The starting design is a nanobody that sits against a helix-turn-helix protein from Burkholderiales, mainly through its CDR2 and CDR3 loops. All structures here, and every gain, loss or tie in binding, are calculated estimates rather than measurements.

Target sequence: MATTPEVLVLPDGRMDRKNASKYLGNAPKTLAQWAVKGVGPRFIKRGRVWYFKEDLDHWLKAGAATSTAAARAMEAVQ

Starting nanobody: QVQLQESGGGLVQAGGSLRLSCAASGSTSSINSMGWYRQAPGKEREFVAGINRLGNTDYADSVKGRFTISRDNAKNTVYLQMNSLKPEDTAVYYCAVDEREGGFFPPPGLSRGLYWGQGTQVTVSS

Backbone model:
Amino acid sequence: MATTPEVLVLPDGRMDRKNASKYLGNAPKTLAQWAVKGVGPRFIKRGRVWYFKEDLDHWLKAGAATSTAAARAMEAVQ
Amino acid sequence: QVQLQESGGGLVQAGGSLRLSCAASGSTSSINSMGWYRQAPGKEREFVAGINRLGNTDYADSVKGRFTISRDNAKNTVYLQMNSLKPEDTAVYYCAVDEREGGFFPPPGLSRGLYWGQGTQVTVSS
């Protein structure tokens, strides 16, 4: 199966940080910076960091709707 | 596995203040964020305020400047100081805790990882 950058999403909707970054269209270091500052999309740490598709989808919608959480994430990166 | 005990609700006149508390017990090591949601009669449950374990806070626009959220990590307790109360603040207030980390507080329909309290009534009379 030939692909350009596929996003690997596990059956339960999980993505590691690399794939979550591809899904969102940002650099992996942006997600890492957000996690350190306590902003950005929700995630869980179970040995490594996991993001869920439903949380990423909500994050994208919140960015379009100018939520306080999305605004904080943008400020933290600046 | 996580139990939430809410207190501080009641009846207050407009312009008054109340302080809500919510203490978490049980399997508390997984708690990252704590917050408050509310549901007025005939309305959908909505986010009010939240605070994560790094101390970052968020508020609904309707309560900014009037409500203050804080937490005591040693007691696993979140507080909501509600000042300048309005009749529109009348609702059942629900404590929620979140096992997932990050900076946004989920809407009620995106509740995976959340544990809910039983709710406490706040009534603001004019």

Residues are numbered sequentially along each chain, not by an antibody scheme. CDR2 meets target Lys37 and Gly38, while CDR3 runs along target Gly40 to Phe43 and reaches the helix bearing Glu54, Asp55 and His58. Every substitution is in the binder, and each mutant is compared with the template, the best design so far.

Does D58N+F104L make the binder stickier? Asp58 in CDR2 grazes target Thr68 and Ala69, and Phe104 in CDR3 packs against target Pro41, Arg42, Asp55, His58 and Ala69.

Prediction: No, about equally sticky, so the template stays. Asn58 has no stable contact, Leu104 rests on target Trp59, and the binder's Phe105 gains a backbone hydrogen bond to target His58. The aromatic ring at 104 seems replaceable.

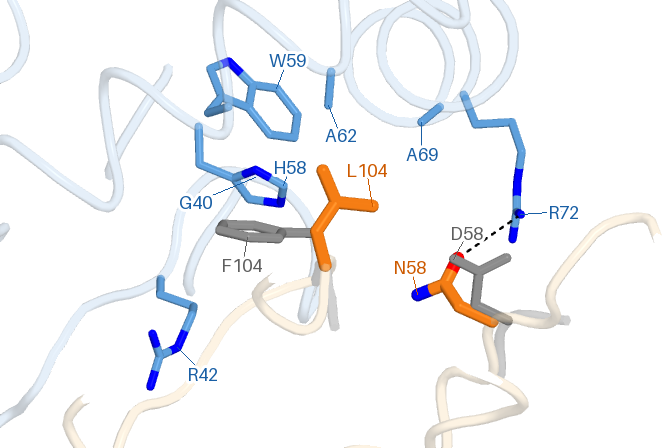
D58N+F104L near target His58, Trp59 and Ala69, with old side chains gray, new ones orange and target residues blue. In every panel, a dashed line is a polar contact in that particular model; the text follows the consensus of the predictions, so the two can differ.

Is E101R harmful or helpful to the complex? Glu101 in CDR3 packs on target Phe43, and their backbones hydrogen-bond.

Prediction: Harmful. Arg101 keeps both interactions, so lost contacts do not explain it. A positive charge may be unwelcome near target Lys45.

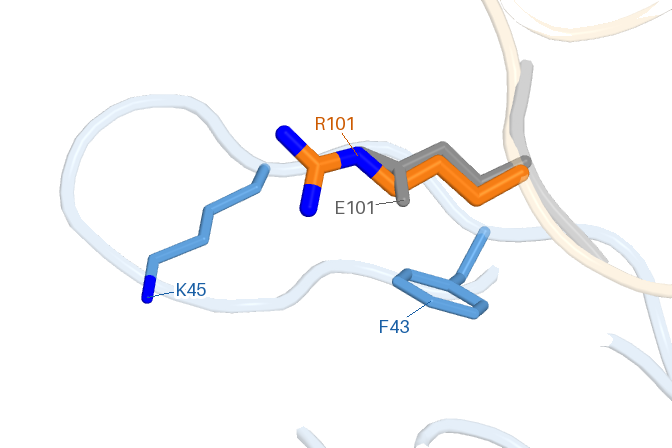
E101R beside target Phe43 and Lys45.

Does D98Y+E101K reduce affinity? Asp98 in CDR3 forms a salt bridge with target Arg42, and Glu101 lies against target Phe43.

Prediction: Yes, sharply. The mutant cannot be placed reliably on the target. Removing two acids beside a basic stretch is a plausible cause, though their effects cannot be separated.

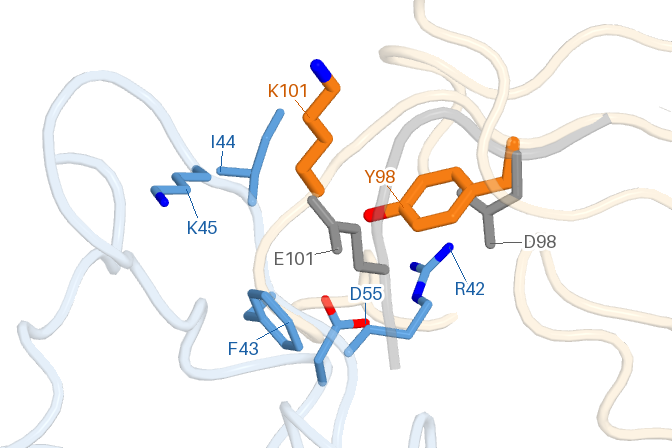
D98Y+E101K laid onto the template's pose, near target Arg42, Phe43 and Lys45.

What happens to binding with P106E? Pro106 in CDR3 rests against target Arg42.

Prediction: Binding falls steeply, and no dependable pose emerges. Glutamate could in principle pair with arginine, but proline's rigid ring may be needed to shape the loop.

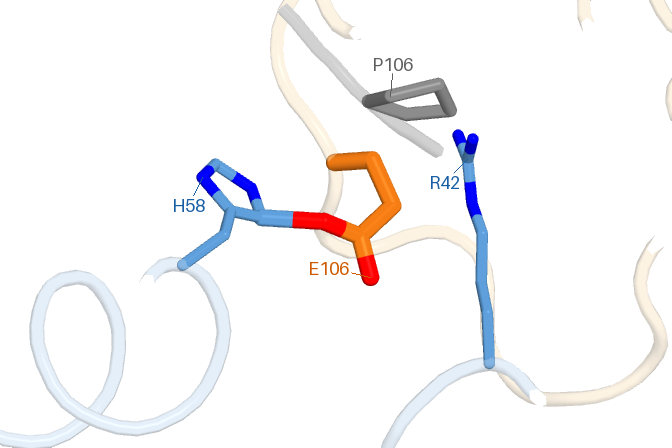
P106E near target Arg42 and His58.

Should R100M be avoided? Arg100 in CDR3 forms salt bridges with target Glu54 and Asp55, and packs on target Phe52 and the like-charged Arg42.

Prediction: No, it boosts binding, and this mutant becomes the template. Met100 packs on target Arg42, Phe43, Ile44 and Phe52, and the binder's Arg112 now also touches that Phe52. Nonpolar packing and relief from charge repulsion apparently outweigh the lost salt bridges.

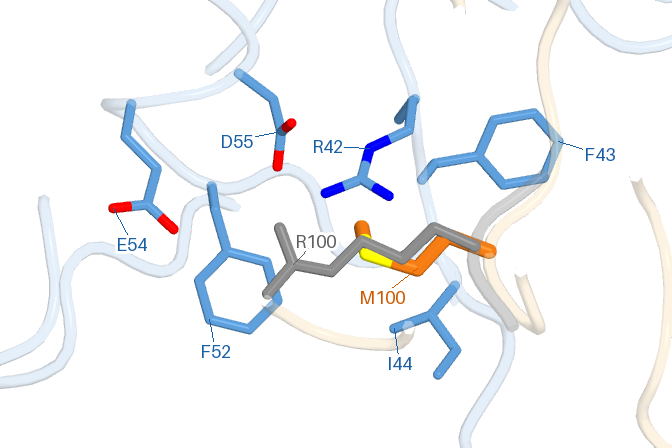
R100M among target Arg42, Phe43, Ile44 and Phe52.

Does G102S make the binder stickier? Gly102 in CDR3 skims target Gly38 to Pro41, as well as Phe43.

Prediction: No, less sticky, even though Ser102 packs on target Arg42. The loop may need glycine's small size or backbone freedom here.

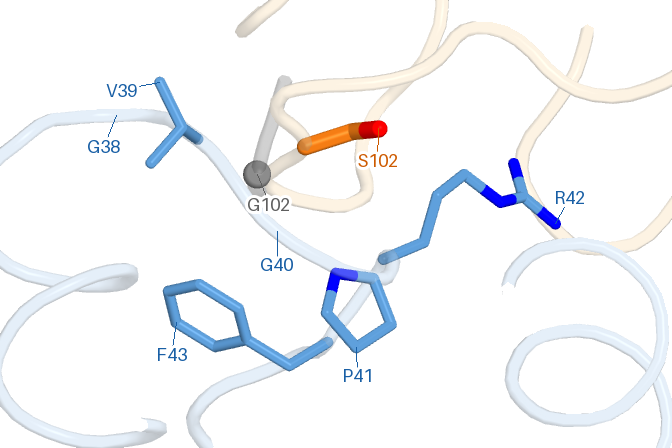
G102S beside target Gly38 through Phe43.

Is D98G+E101S harmful or helpful? Asp98 packs and pairs with target Arg42, while Glu101 holds target Phe43.

Prediction: Very harmful, leaving no trustworthy pose. Small replacements fare badly just as bulky ones did, which suggests that losing the acids matters more than crowding.

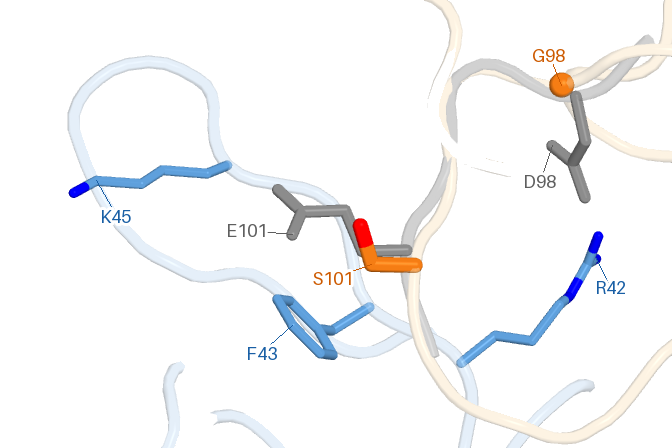
D98G+E101S near target Arg42, Phe43 and Lys45.

Does G102N+F104Q reduce affinity? Gly102 lightly touches the target loop around Gly40, and Phe104 now lies on target Arg42, His58 and Trp59.

Prediction: Yes, greatly. Asn102 hydrogen-bonds to the backbone of target Val39 and Pro41, and Gln104 retains only Trp59. The binder's Gly103 loses its backbone bond to target Gly40. A distorted loop or a polar group against tryptophan could be responsible.

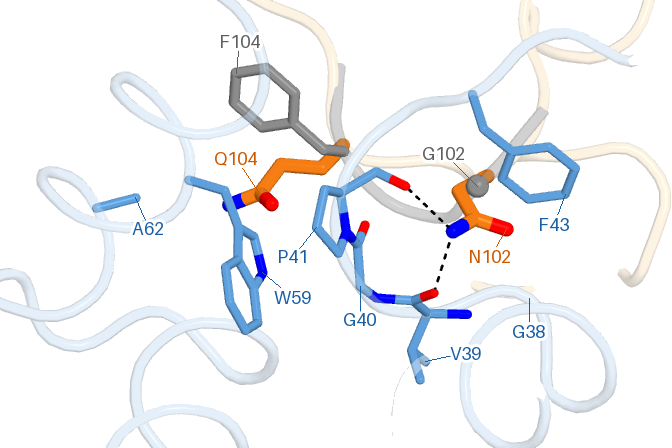
G102N+F104Q near target Val39, Pro41 and Trp59.

What happens to binding with L54E+G103S? Leu54 in CDR2 packs on target Lys37, and Gly103 in CDR3 bonds backbone to backbone with target Gly40.

Prediction: Binding decreases. The binder's Glu54 only brushes target Gly38 and forms no salt bridge with Lys37. Ser103 keeps the backbone bond, adds another hydrogen bond to Gly40 and touches target Val39. Either substitution may be at fault, and the extra contacts do not compensate.

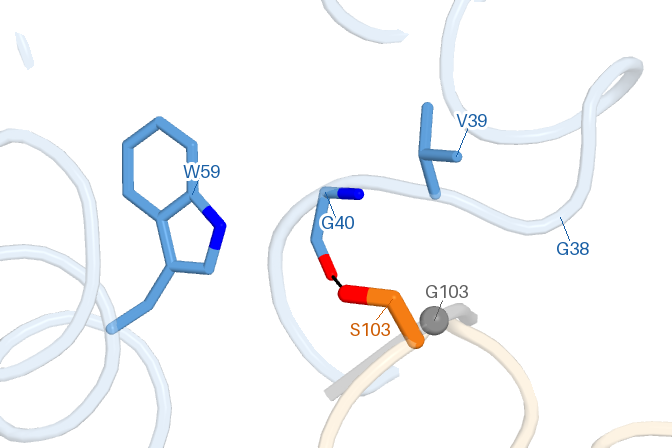
G103S beside target Val39 and Gly40.

Should F104P be avoided? Phe104 covers target Arg42, His58 and Trp59.

Prediction: Not necessarily; it is roughly neutral, and the template stays. Pro104 packs on Trp59 alone, while the binder's Gly103 gains a backbone bond to target Arg42. A compact nonpolar residue seems sufficient.

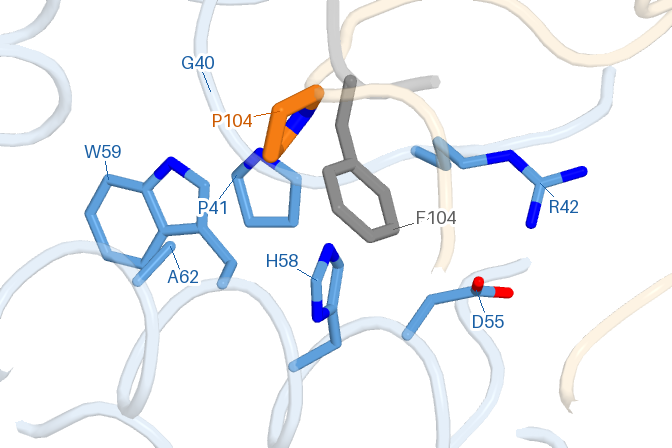
F104P near target Arg42, His58 and Trp59.

Does N32Y+L54R make the binder stickier? Asn32 in CDR1 has no lasting target contact, and Leu54 leans on target Lys37.

Prediction: Yes, stickier, and both substitutions enter the template. Tyr32 grazes target Gly38, while Arg54 packs on it and hydrogen-bonds to the backbone of target Val36. Arginine can suit the exposed carbonyls at a helix end, but neither substitution can be credited alone.

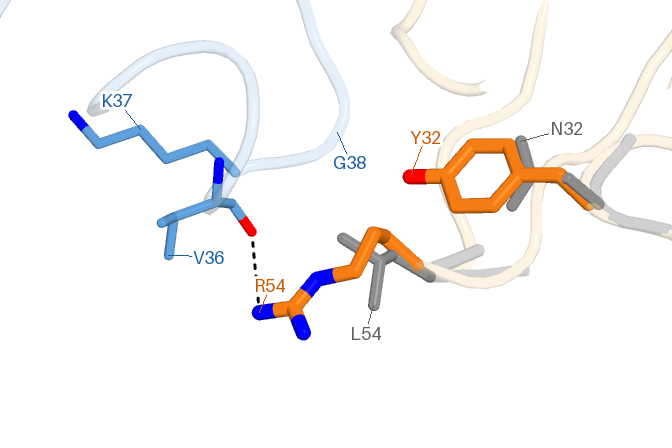
N32Y+L54R near target Val36, Lys37 and Gly38.

Is F104V+L110W harmful or helpful? In this template, Phe104 touches target His58, Trp59 and Ala62, and Leu110 in CDR3 touches target Glu54 and His58.

Prediction: Helpful, and both are carried forward. Val104 packs on target Arg42 and Trp59, and Trp110 spans target Glu54, Asp55 and His58. The broad indole ring may cover this helix better, though the gain belongs to the pair.

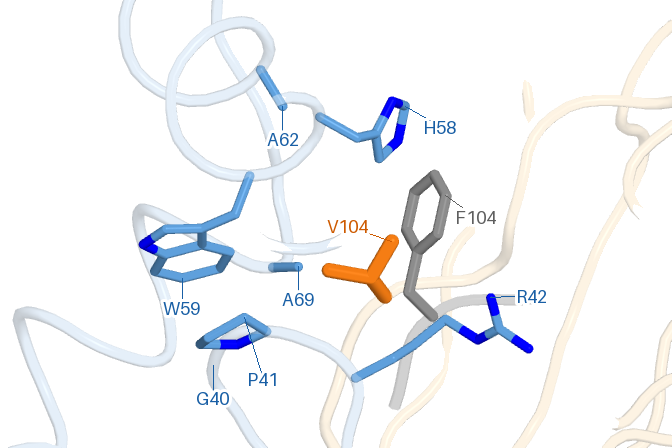
F104V near target Arg42, His58 and Trp59.

Does E101D+G103L reduce affinity? Glu101 and Gly103 make backbone bonds to target Phe43 and Gly40, respectively.

Prediction: Yes, severely. Both bonds survive and Leu103 adds packing on target Val39, but the binder loses contacts with target Arg42, Thr68 and Arg72. A bulky residue at 103 or a shorter acid at 101 may shift how it sits.

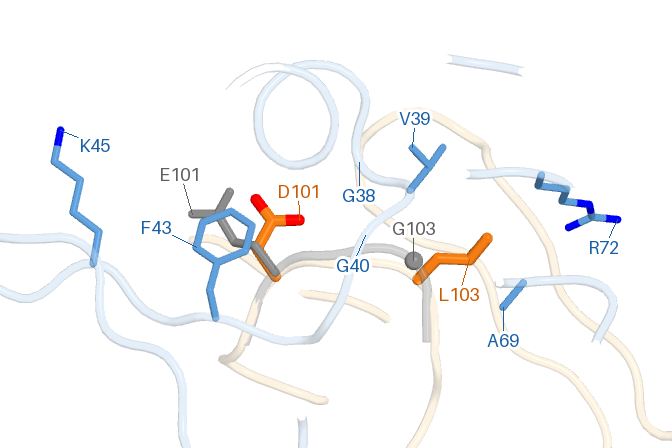
E101D+G103L near target Val39, Gly40 and Phe43.

What happens to binding with R54V? Arg54 hydrogen-bonds to the backbone of target Val36 and packs on target Lys37 and Gly38.

Prediction: Binding stays about level, and the template keeps Arg54. Val54 makes only glancing contact with those residues, so arginine's hydrogen bond appears dispensable. This hints that Tyr32 contributed to the earlier gain.

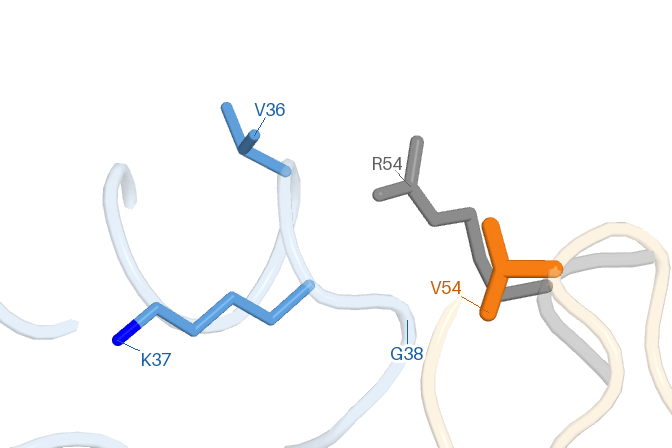
R54V beside target Val36, Lys37 and Gly38.

Should D58S+G113L be avoided? Asp58 now packs on and hydrogen-bonds to target Thr68, while Gly113 in CDR3 just reaches target Arg42.

Prediction: Yes, binding drops. Ser58 makes no stable contact, and Leu113 packs on target Ile44, but the binder's Val104 slips off target Arg42. Since the D58N mutant also lacked contact at 58 yet held level, replacing Gly113 is a reasonable but unproven suspect.

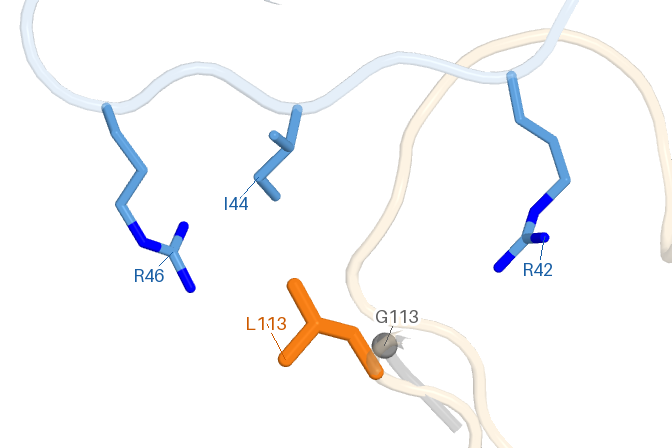
G113L near target Arg42, Ile44 and Arg46.

Does P107A make the binder stickier? Pro107 in CDR3 packs against target His58.

Prediction: No, far less sticky. Ala107 touches target Ala62 instead, the binder's Arg112 comes close to the like-charged target Arg42, and CDR2 loses contacts with target Thr68 and Arg72. Proline probably braces the loop in a shape the wider interface depends on.

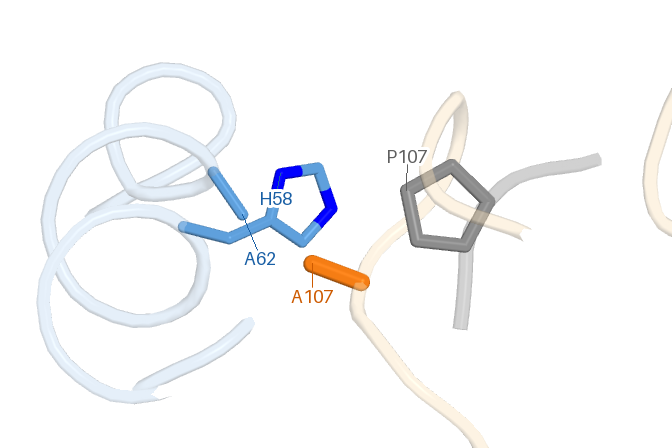
P107A near target His58 and Ala62, with the template laid onto the mutant's pose.

The best design carries N32Y+L54R+R100M+F104V+L110W. It is predicted to bind far better than the starting nanobody, with a confidently modelled interface.

Final nanobody: QVQLQESGGGLVQAGGSLRLSCAASGSTSSIYSMGWYRQAPGKEREFVAGINRRGNTDYADSVKGRFTISRDNAKNTVYLQMNSLKPEDTAVYYCAVDEMEGGVFPPPGWSRGLYWGQGTQVTVSS

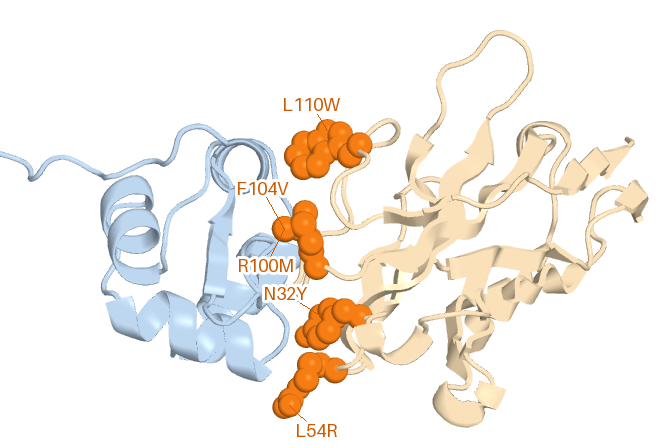
The final complex, with the target pale blue, the binder pale orange and side chains that differ from the start as orange spheres.

The predictions favor a binder whose CDR3 surrounds target Arg42, with Asp98 supplying a salt bridge and Glu101 and Gly103 bonding to the backbone of target Phe43 and Gly40. Position 100 favors nonpolar methionine against target Ile44 and Phe52, the only gain traced to a single substitution. Position 104 accepts various nonpolar side chains against target Trp59, and the best combination pairs valine there with Trp110 over target Glu54, Asp55 and His58. The binder's Arg112 also forms a salt bridge with target Glu54. In CDR2, Asn52 and Asn56 hydrogen-bond to the backbone of target Gly38, while position 54 accepts arginine or valine alongside Tyr32 of CDR1.

The predictions argue against a positive charge at 101, removing the acids at 98 and 101 together, and replacing Pro106, Pro107 or Gly102. Gly103 and Gly113 also look safer left alone, although they were changed only in pairs. Added contacts seem to be worth little if they come at the expense of CDR3's shape.